# Fitting a helical minibinder to the sheet of an NTF2 family protein

An exposed β-sheet poses an awkward chemical problem. At this site, on a nuclear transport factor 2 family protein from Flavobacteriales, leucines, isoleucines and phenylalanines lie among acidic and basic side chains. A binder has to cover the greasy surface without burying an unpaired charge or bringing like charges together.

The target sequence is: MKKLCFLLLIIHFTSFAQQESDIEKLLLKKLPNVLGNMADQTPFGAGIRSLIGNKKSQLENTIVNQWIKYSKAFEYKDYEMLANYFSFPVVFHDLNEPEKIINKRQLIDKYKTIREDNIQEDYKYSILNRYNFIQLSDDFVILDAHYSRYNSKYKKIFFGRGLYSYKRVNTKWKLFEINTF

The starting design, a 69-residue minibinder, is: SYEEKREKREEIFEKLFKKFVEKAKKVAKSGKKDPEELYEKFLKKFSKVDVDNDDDLDELDSFLDSIDK

Backbone model:
Amino acid sequence: MKKLCFLLLIIHFTSFAQQESDIEKLLLKKLPNVLGNMADQTPFGAGIRSLIGNKKSQLENTIVNQWIKYSKAFEYKDYEMLANYFSFPVVFHDLNEPEKIINKRQLIDKYKTIREDNIQEDYKYSILNRYNFIQLSDDFVILDAHYSRYNSKYKKIFFGRGLYSYKRVNTKWKLFEINTF
Amino acid sequence: SYEEKREKREEIFEKLFKKFVEKAKKVAKSGKKDPEELYEKFLKKFSKVDVDNDDDLDELDSFLDSIDK
């Protein structure tokens, strides 16, 4: 009974993981730093997506690419670049009382602590496994991002998920609230 | 255990958040209410919920039901 239940859980989890793994393999095969984000942002890449019936909006692509760049800034410890993706104040939830960060210095200190003091041992890189794009108004988007962290031996060492709230500030989209699981 | 309670809290949040999204999209289409303000209210209310307290959960569910009225 327990072994059968364990096998059923593995089969179910493996089915979801295989879907995510296939996406990860595609992303890794294209480029080491997450696939061709700059190439996809060219007029040629946009034209190709239109010709093959691309169902994602331009806004969805913009938000996902900004999230990926934010994630890379964190991975590379580029806290100045990371902070440019935010507006202030920004509120962080971890399903507990919110933490309000009111300026760039506080944000950098927060992310430096996470990245350098509290992150998994031998952390090397992150992959965005999947996401849900949720537009609630012309100026308000939530990206429900599911991601994994990997070590130097290409082993998954952490599964993370967060709700990343973006608002339009002038002509740019900025993070203003993050709820993590 | 703490881990077990956290997993229960995450599961309940997921269910309520899906309900929130459904109702907030309706409100955004109608223009009657600001979905950003509603989302802030939802997060604030959930932060105070004891997942083992049915009254807390009922109050939050009533808030969600009121969104698209």
């Amino acid at each position: 009974m327990k072994k059968l239940c364990f096998l059923l859980l593995i089969i179910h989890f493996t089915s979801f993981a295989q879907q995510e793994s296939d996406i990860e393999k595609l992303l890794l095969k294209k480029l080491p730093n997450v696939l061709g984000n700059m190439a996809d942002q060219t007029p040629f890449g946009a034209g190709i997506r239109s010709l093959i019936g691309n169902k994602k909006s331009q806004l969805e692509n913009t938000i996902v690419n900004q999230w990926i760049k934010y994630s890379k800034a964190f991975e590379y410890k580029d806290y100045e670049m990371l902070a440019n993706y935010f507006s202030f104040p920004v509120v962080f939830h971890d399903l507990n009382e919110p933490e309000k960060i009111i300026n760039k210095r506080q944000l950098i200190d927060k992310y430096k602590t996470i990245r350098e003091d509290n992150i998994q041992e031998d952390y090397k890189y992150s992959i965005l496994n999947r996401y849900n794009f949720i537009q609630l108004s012309d100026d308000f988007v939530i990206l429900d991002a599911h991601y994994s962290r990997y070590n130097s031996k290409y082993k998954k060492i952490f599964f993370g998920r967060g709700l990343y709230s973006y608002k339009r500030v002038n002509t740019k989209w900025k993070l203003f609230e993050i709820n993590t699981f | 255990s703490y881990e077990e309670k956290r997993e229960k809290r995450e599961e309940i949040f997921e269910k309520l958040f899906k309900k929130f999204v459904e109702k907030a999209k309706k409100v955004a289409k109608s223009g009657k209410k600001d979905p950003e303000e509603l989302y802030e209210k939802f997060l604030k209310k959930f932060s105070k919920v004891d997942v083992d307290n049915d009254d807390d959960l009922d109050e939050l569910d009533s808030f969600l039901d009121s969104i698209d009225k």

The binder meets the sheet and its neighboring loops with two helices. Every structure and outcome here comes from calculation, and none from experiment. Each step edits the working design, the best so far, and is compared with it. Edited residues always belong to the binder.

Step 1. The edit is E10K, in helix 1, where the glutamate lies against the target's L95 and F181. It is predicted to be strongly advantageous, and K10 enters the working design. The lysine touches the same residues, while the binder's R6 gains a salt bridge to the target's D94. Both side chains have a hydrocarbon stem to lay on a greasy surface, so the likely difference is charge: a positive tip should suit the neighborhood of D94 better than a negative one.

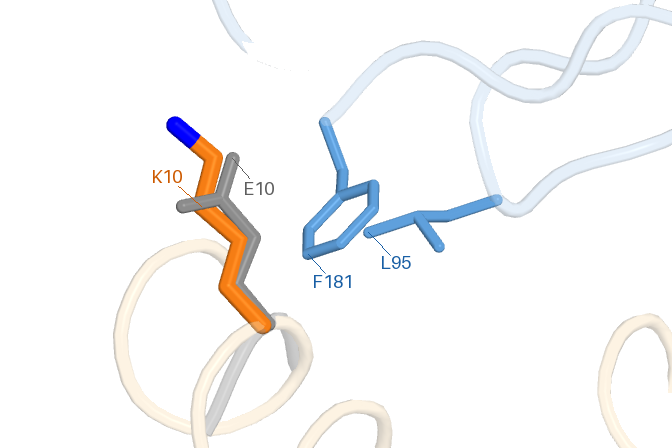
E10K beside L95 and F181, with the old side chain in gray, the new one in orange and target residues in blue. Here and below, any dashes link polar atoms that lie close in one sampled model; a bond that most other predictions lack is treated as absent in the text.

Step 2. F17E, V21I and L43Y come together. In helix 1, F17 covers the target's I134, I142 and L163, and V21 meets I134; in helix 2, L43 rests on the target's H93 and E177. The variant ranks far worse and is dropped. It has no reliable modelled placement, so there are no new contacts to read. A carboxylate on a hydrophobic patch is the natural suspect, though the other edits may contribute.

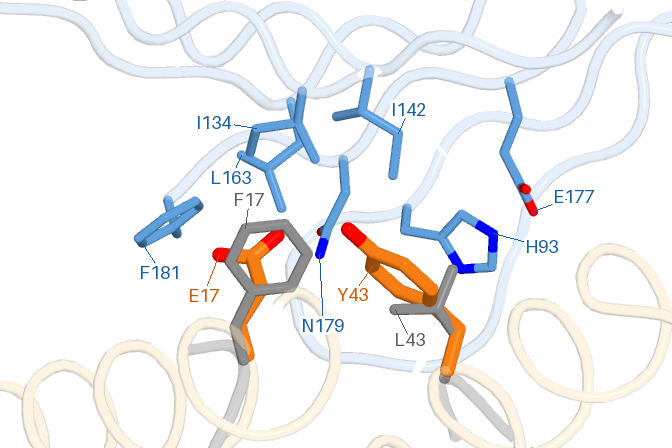
L43Y and F17E overlaid on the working design's pose, near target residues including H93, I134, I142, L163 and E177.

Step 3. Next are E14D, V21Y and Y39W. E14 forms a salt bridge with the target's R161, V21 touches I134, and Y39, in helix 2, lies over F140 and I142. The set is predicted to destabilize the complex severely, and the binder's position becomes uncertain. Aspartate shortens the reach toward R161, while the larger aromatics may crowd the sheet, but these effects cannot be separated.

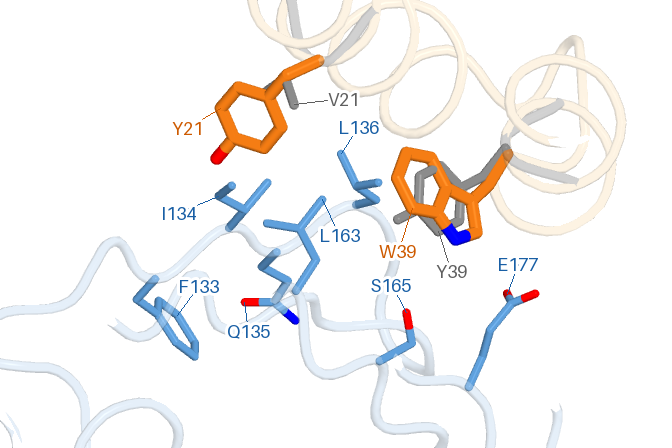
Y39W and V21Y overlaid on the working design's pose, with target residues including I134, L136, L163 and E177.

Step 4. This step combines A28N, G31K and E36I. A28, in helix 1, grazes the target's L136, the loop residue G31 has no lasting target contact, and E36, in helix 2, sits on F140 and F176. The variant ranks better, and all three edits are carried forward. N28 now reaches L136 and S137, I36 keeps the phenylalanine contacts, and the binder's P35 gains contact with F140. K31 stays clear of the target. Isoleucine plausibly suits aromatic neighbors better than a charged glutamate does, but the credit belongs to the group.

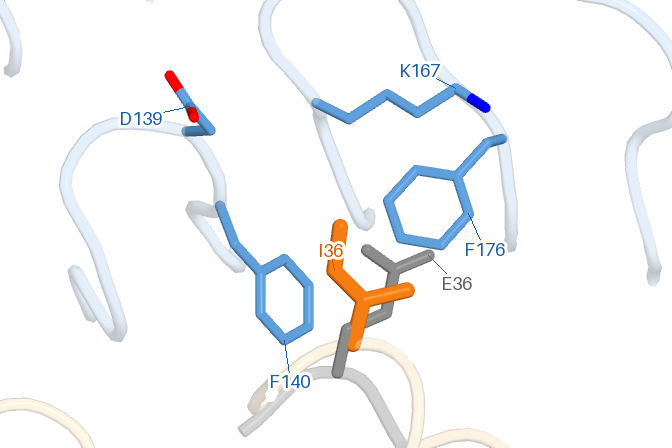
E36I with the target's D139, F140, K167 and F176.

Step 5. Y39V replaces the ring over the target's F140 and I142 with a short, branched side chain. This edit alone is predicted to be very damaging, and Y39 stays. The binder no longer docks in a dependable way. Valine is hydrophobic, but it probably cannot fill the space the tyrosine occupies, and it is also a poor helix former.

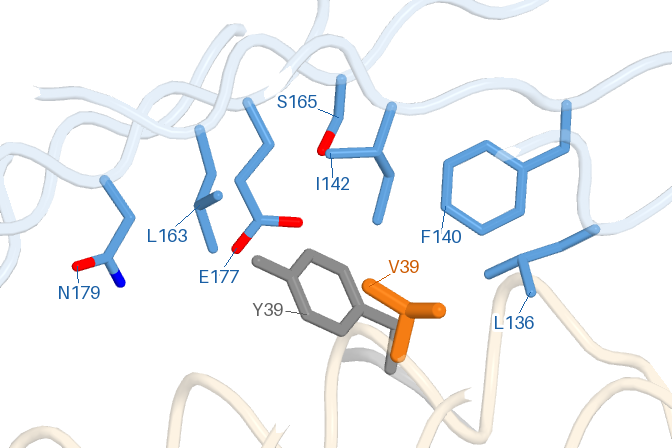
Y39V among target residues including F140, I142, S165 and E177.

Step 6. The edits are K10H, P35G and F46M. K10 touches the target's L95 and F181, P35 touches F140, and F46, in helix 2, leans on L95. Together they rank far worse. H10 keeps only F181, G35 hardly reaches F140, and M46 has no stable target contact. The binder's E40 moves against E177 as L43 leaves it, and R6 loses a hydrogen bond to the backbone of D94. Uncovering L95 from both helices may account for part of the loss.

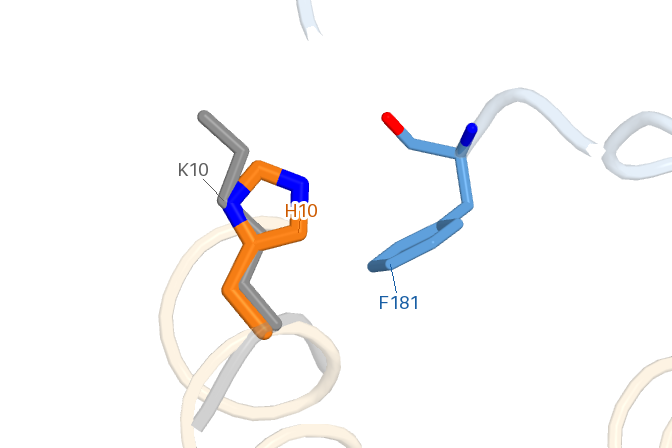
K10H beside the target's F181, with the old binder overlaid on the new pose.

Step 7. R9L, Y39F and E40I each remove a polar group. R9, in helix 1, lies along the target's L95 and hydrogen-bonds to its backbone and to N96; Y39 covers F140 and I142; E40 just brushes F176. The combination is predicted to be highly damaging, and no trustworthy pose emerges. Leucine cannot reproduce the arginine's hydrogen bonds, which is one possible cause among the three edits.

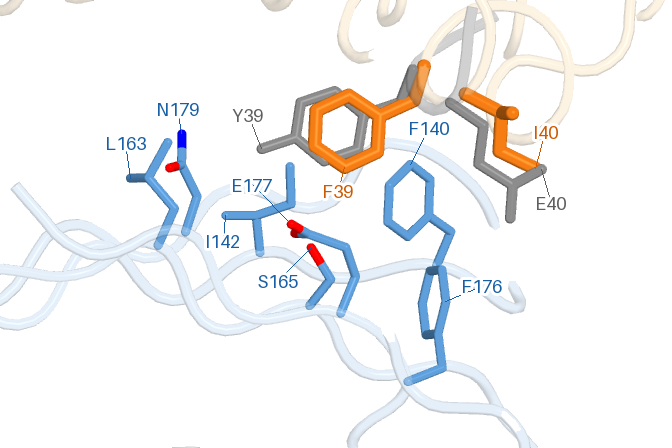
Y39F and E40I overlaid on the working design's pose, near target residues including F140, I142, F176 and E177.

Step 8. Y39L puts a medium-sized aliphatic side chain where the tyrosine meets the target's F140 and I142. The prediction is a strongly destabilized complex. Yet L39 touches those same residues, and the binder's F13 adds a contact with N179, so the contacts do not explain the result. Taken with Y39V, it suggests that the tyrosine's size, flat shape or hydroxyl matters beyond simple greasiness.

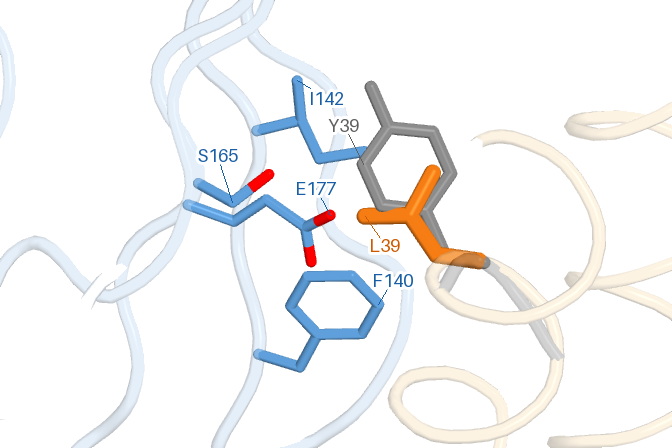
Y39L with the target's F140, I142, S165 and E177, the old binder overlaid on the new pose.

Step 9. R9E, F17L and F20W all fall in helix 1. R9 hydrogen-bonds to the target's L95 and N96, F17 spans I134, I142 and L163, and F20 skims L136. This variant ranks worse and is set aside. W20 makes fuller contact with L136, but E9 loses the hydrogen bonds and L17 reaches only L163. The added surface apparently does not make up for what is lost.

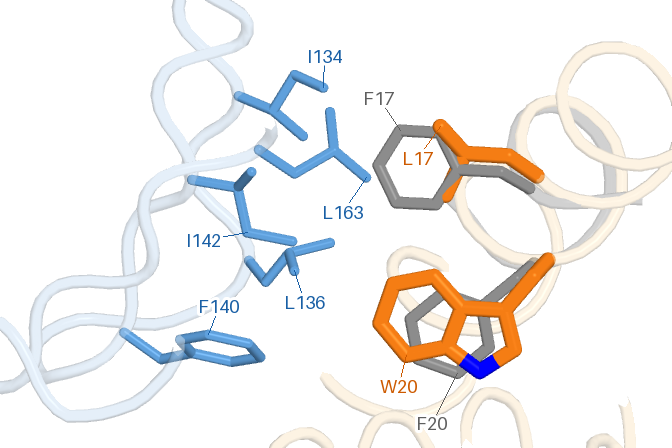
F17L and F20W with the target's I134, L136, F140, I142 and L163.

Step 10. Here E14R joins F17W and P35V. E14 pairs with the target's R161, F17 covers I134, I142 and L163, and P35 rests on F140. The predicted damage is large. W17 keeps the phenylalanine's partners, V35 adds L136, and R14 touches F181. However, R14 also brings a positive charge close to R161, and the binder's R6 loses its bond to the D94 backbone. Trading a salt bridge for repulsion is a likely cost, although it is not tested alone.

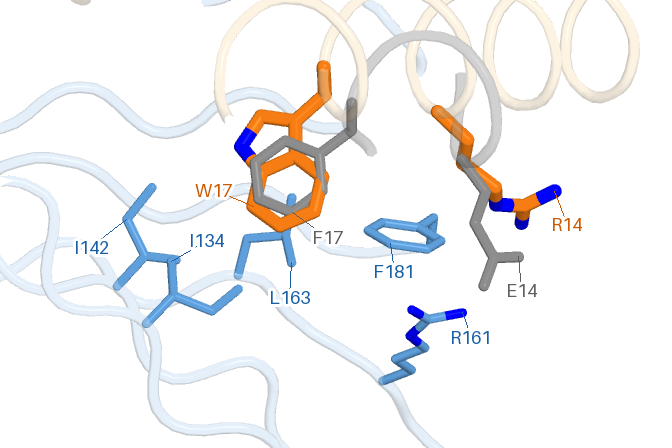
F17W and E14R with the target's I134, I142, R161, L163 and F181.

Step 11. K10L, P35A and Y39F alter the residues that touch, respectively, the target's L95 and F181, its F140, and its F140 and I142. The result ranks far worse. Each replacement keeps its predecessor's partners, and the binder's L43 gains N179, while R6 again loses its bond to the D94 backbone. So little changes that the contacts are a poor guide. The missing lysine charge, tyrosine hydroxyl or proline rigidity could each matter.

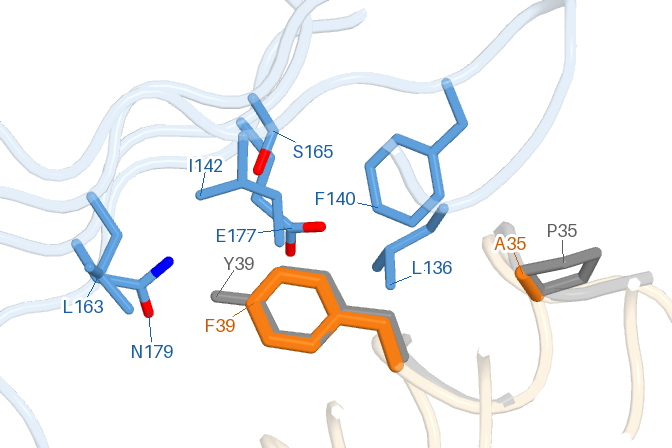
Y39F and P35A near target residues including L136, F140, I142 and S165.

Step 12. L43V shortens the side chain resting on the target's H93 and E177. The edit is predicted to be tolerated, ranking about the same, and the working design keeps L43. V43 holds H93 but lets go of E177, which the binder's Y39 now touches, and E40 settles against F176. Neighboring residues seem able to compensate for a smaller side chain here.

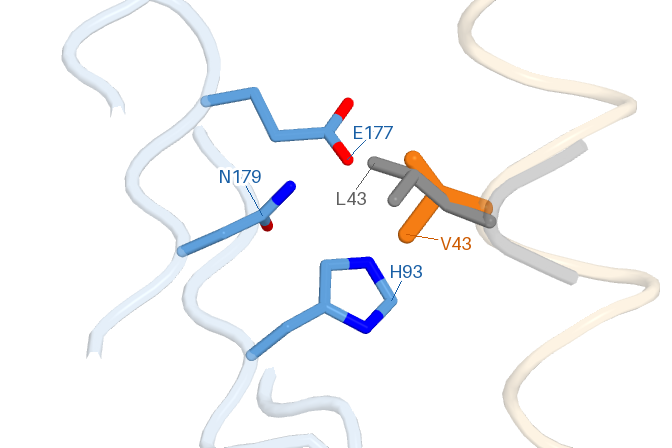
L43V with the target's H93, E177 and N179.

Step 13. I36G removes the side chain that lies against the target's F140 and F176. It is predicted to destabilize the complex, so I36 remains. The glycine has only a glancing contact with F140, and the binder's P35 loses that residue too. This suggests that the isoleucine helps seat the start of helix 2, though glycine may also loosen the helix itself.

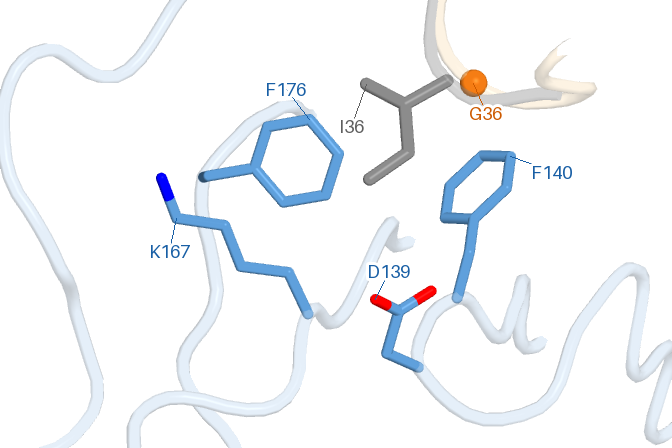
I36G with the target's D139, F140, K167 and F176.

Step 14. The edits are N28K, I36E and Y39L. N28 touches the target's L136 and S137, I36 touches F140 and F176, and Y39 touches F140 and I142. The variant ranks far worse and cannot be placed with confidence. Y39L was very damaging by itself in the predictions and could account for this, so little can be inferred about the two new charges.

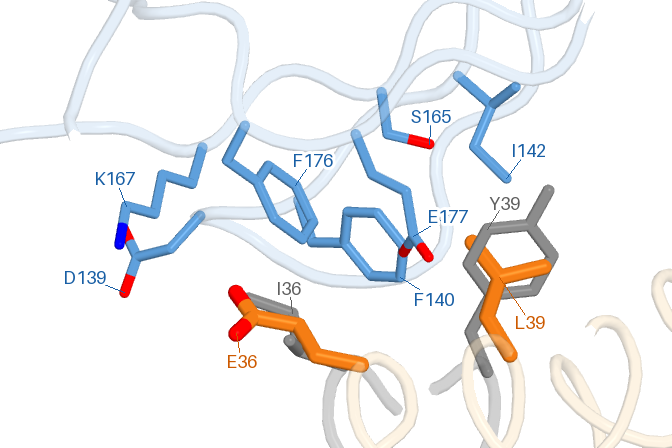
Y39L and I36E near target residues including F140, I142, K167 and F176.

Step 15. F13M, L43F and F46Y rearrange the large side chains. F13, in helix 1, covers the target's L95, L163 and F181, L43 meets H93 and E177, and F46 meets L95. A large destabilization is predicted. M13 has no persistent target contact, Y46 only brushes L95, and the binder's R6 loses its bond to the D94 backbone. There are gains: F43 reaches H93, L163 and N179, the binder's K25 touches L136, N28 hydrogen-bonds to the L136 backbone, and Y39 hydrogen-bonds to S165. These seemingly fail to offset the thinner cover on L95 and F181.

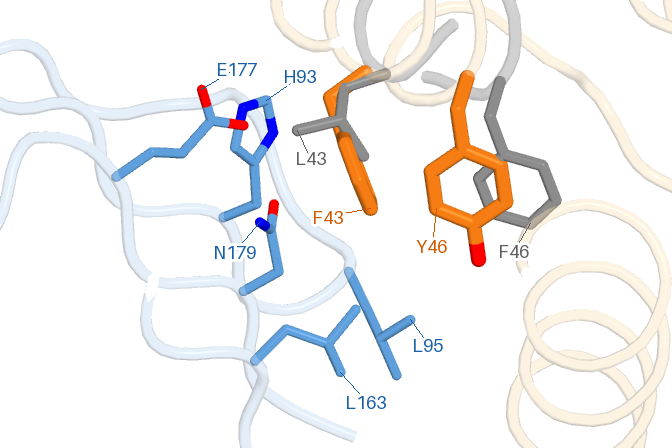
L43F and F46Y with the target's H93, L95, L163, E177 and N179.

Step 16. F13W comes with A24G and F46Y. F13 lies on the target's L95, L163 and F181, A24 is at the fringe of L136, and F46 touches L95. The trio is predicted to be strongly damaging. W13 keeps its predecessor's partners and adds N179, Y46 still meets L95, and G24 still grazes L136, so the contacts offer no explanation. Glycine may weaken helix 1, or the bulkier rings may fit less comfortably.

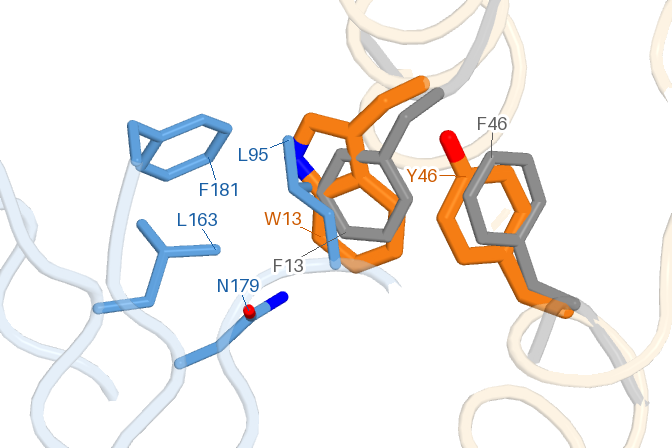
F13W and F46Y with the target's L95, L163, N179 and F181, the old binder overlaid on the new pose.

Step 17. K25G, P35Y and I36T sit where the helices approach their connecting loop. K25 lightly touches the target's Q135 and L136, P35 rests on F140, and I36 on F140 and F176. The variant ranks worse and is not kept. The pose shifts: Y35 lies against L136 and forms a backbone-to-backbone hydrogen bond with it, T36 keeps only F140, and G25 loses touch with the target. The binder's F17 gives up I142, and N28 gives up L136 and S137. The new foothold appears to come at the expense of the established fit.

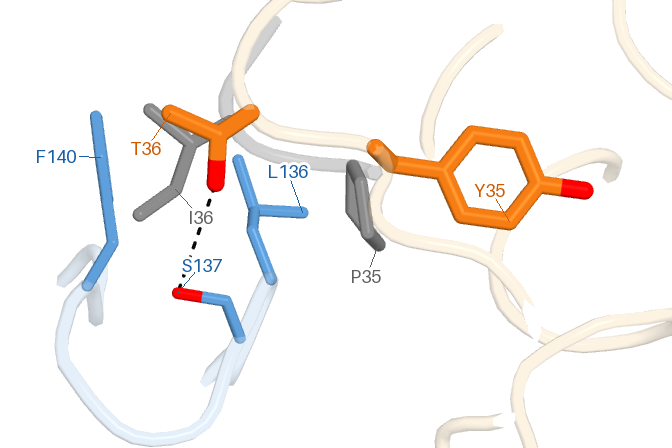
I36T and P35Y with the target's L136, S137 and F140, the old binder overlaid on the new pose.

The best design overall is the one from step 4, carrying E10K, A28N, G31K and E36I. It ranks far better than the start, and its interface is predicted with confidence.

Its sequence is: SYEEKREKRKEIFEKLFKKFVEKAKKVNKSKKKDPIELYEKFLKKFSKVDVDNDDDLDELDSFLDSIDK

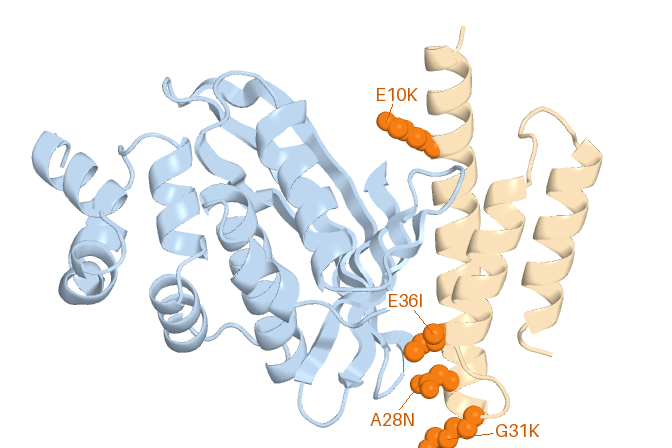
The final complex, with the target in pale blue, the binder in pale orange and the side chains that differ from the start as orange spheres.

The predictions favor a binder that covers this target's hydrophobic surface closely and matches the charges around it. The firmest evidence comes from single edits. Binder position 10 prefers lysine to glutamate beside the target's L95 and F181. Position 39 prefers tyrosine to valine or leucine over F140 and I142. Position 36 does better with isoleucine than glycine against F140 and F176, while position 43 accepts either leucine or valine at H93.

The remaining preferences rest on modelled contacts and grouped edits. They favor phenylalanines at binder positions 13, 17 and 46 to cover the target's L95, I134, I142, L163 and F181, with V21, N28 and P35 completing the contact around I134, L136 and F140. They also favor arginines at 6 and 9 for the target's D94 to N96 loop, and glutamate at 14 opposite R161. The things to avoid are an acid at 10 or on the hydrophobic patch under 17, a positive charge facing R161, and shrinking the side chains at 36 and 39. Extra bulk deserves caution too, since several variants gain contacts and still rank worse.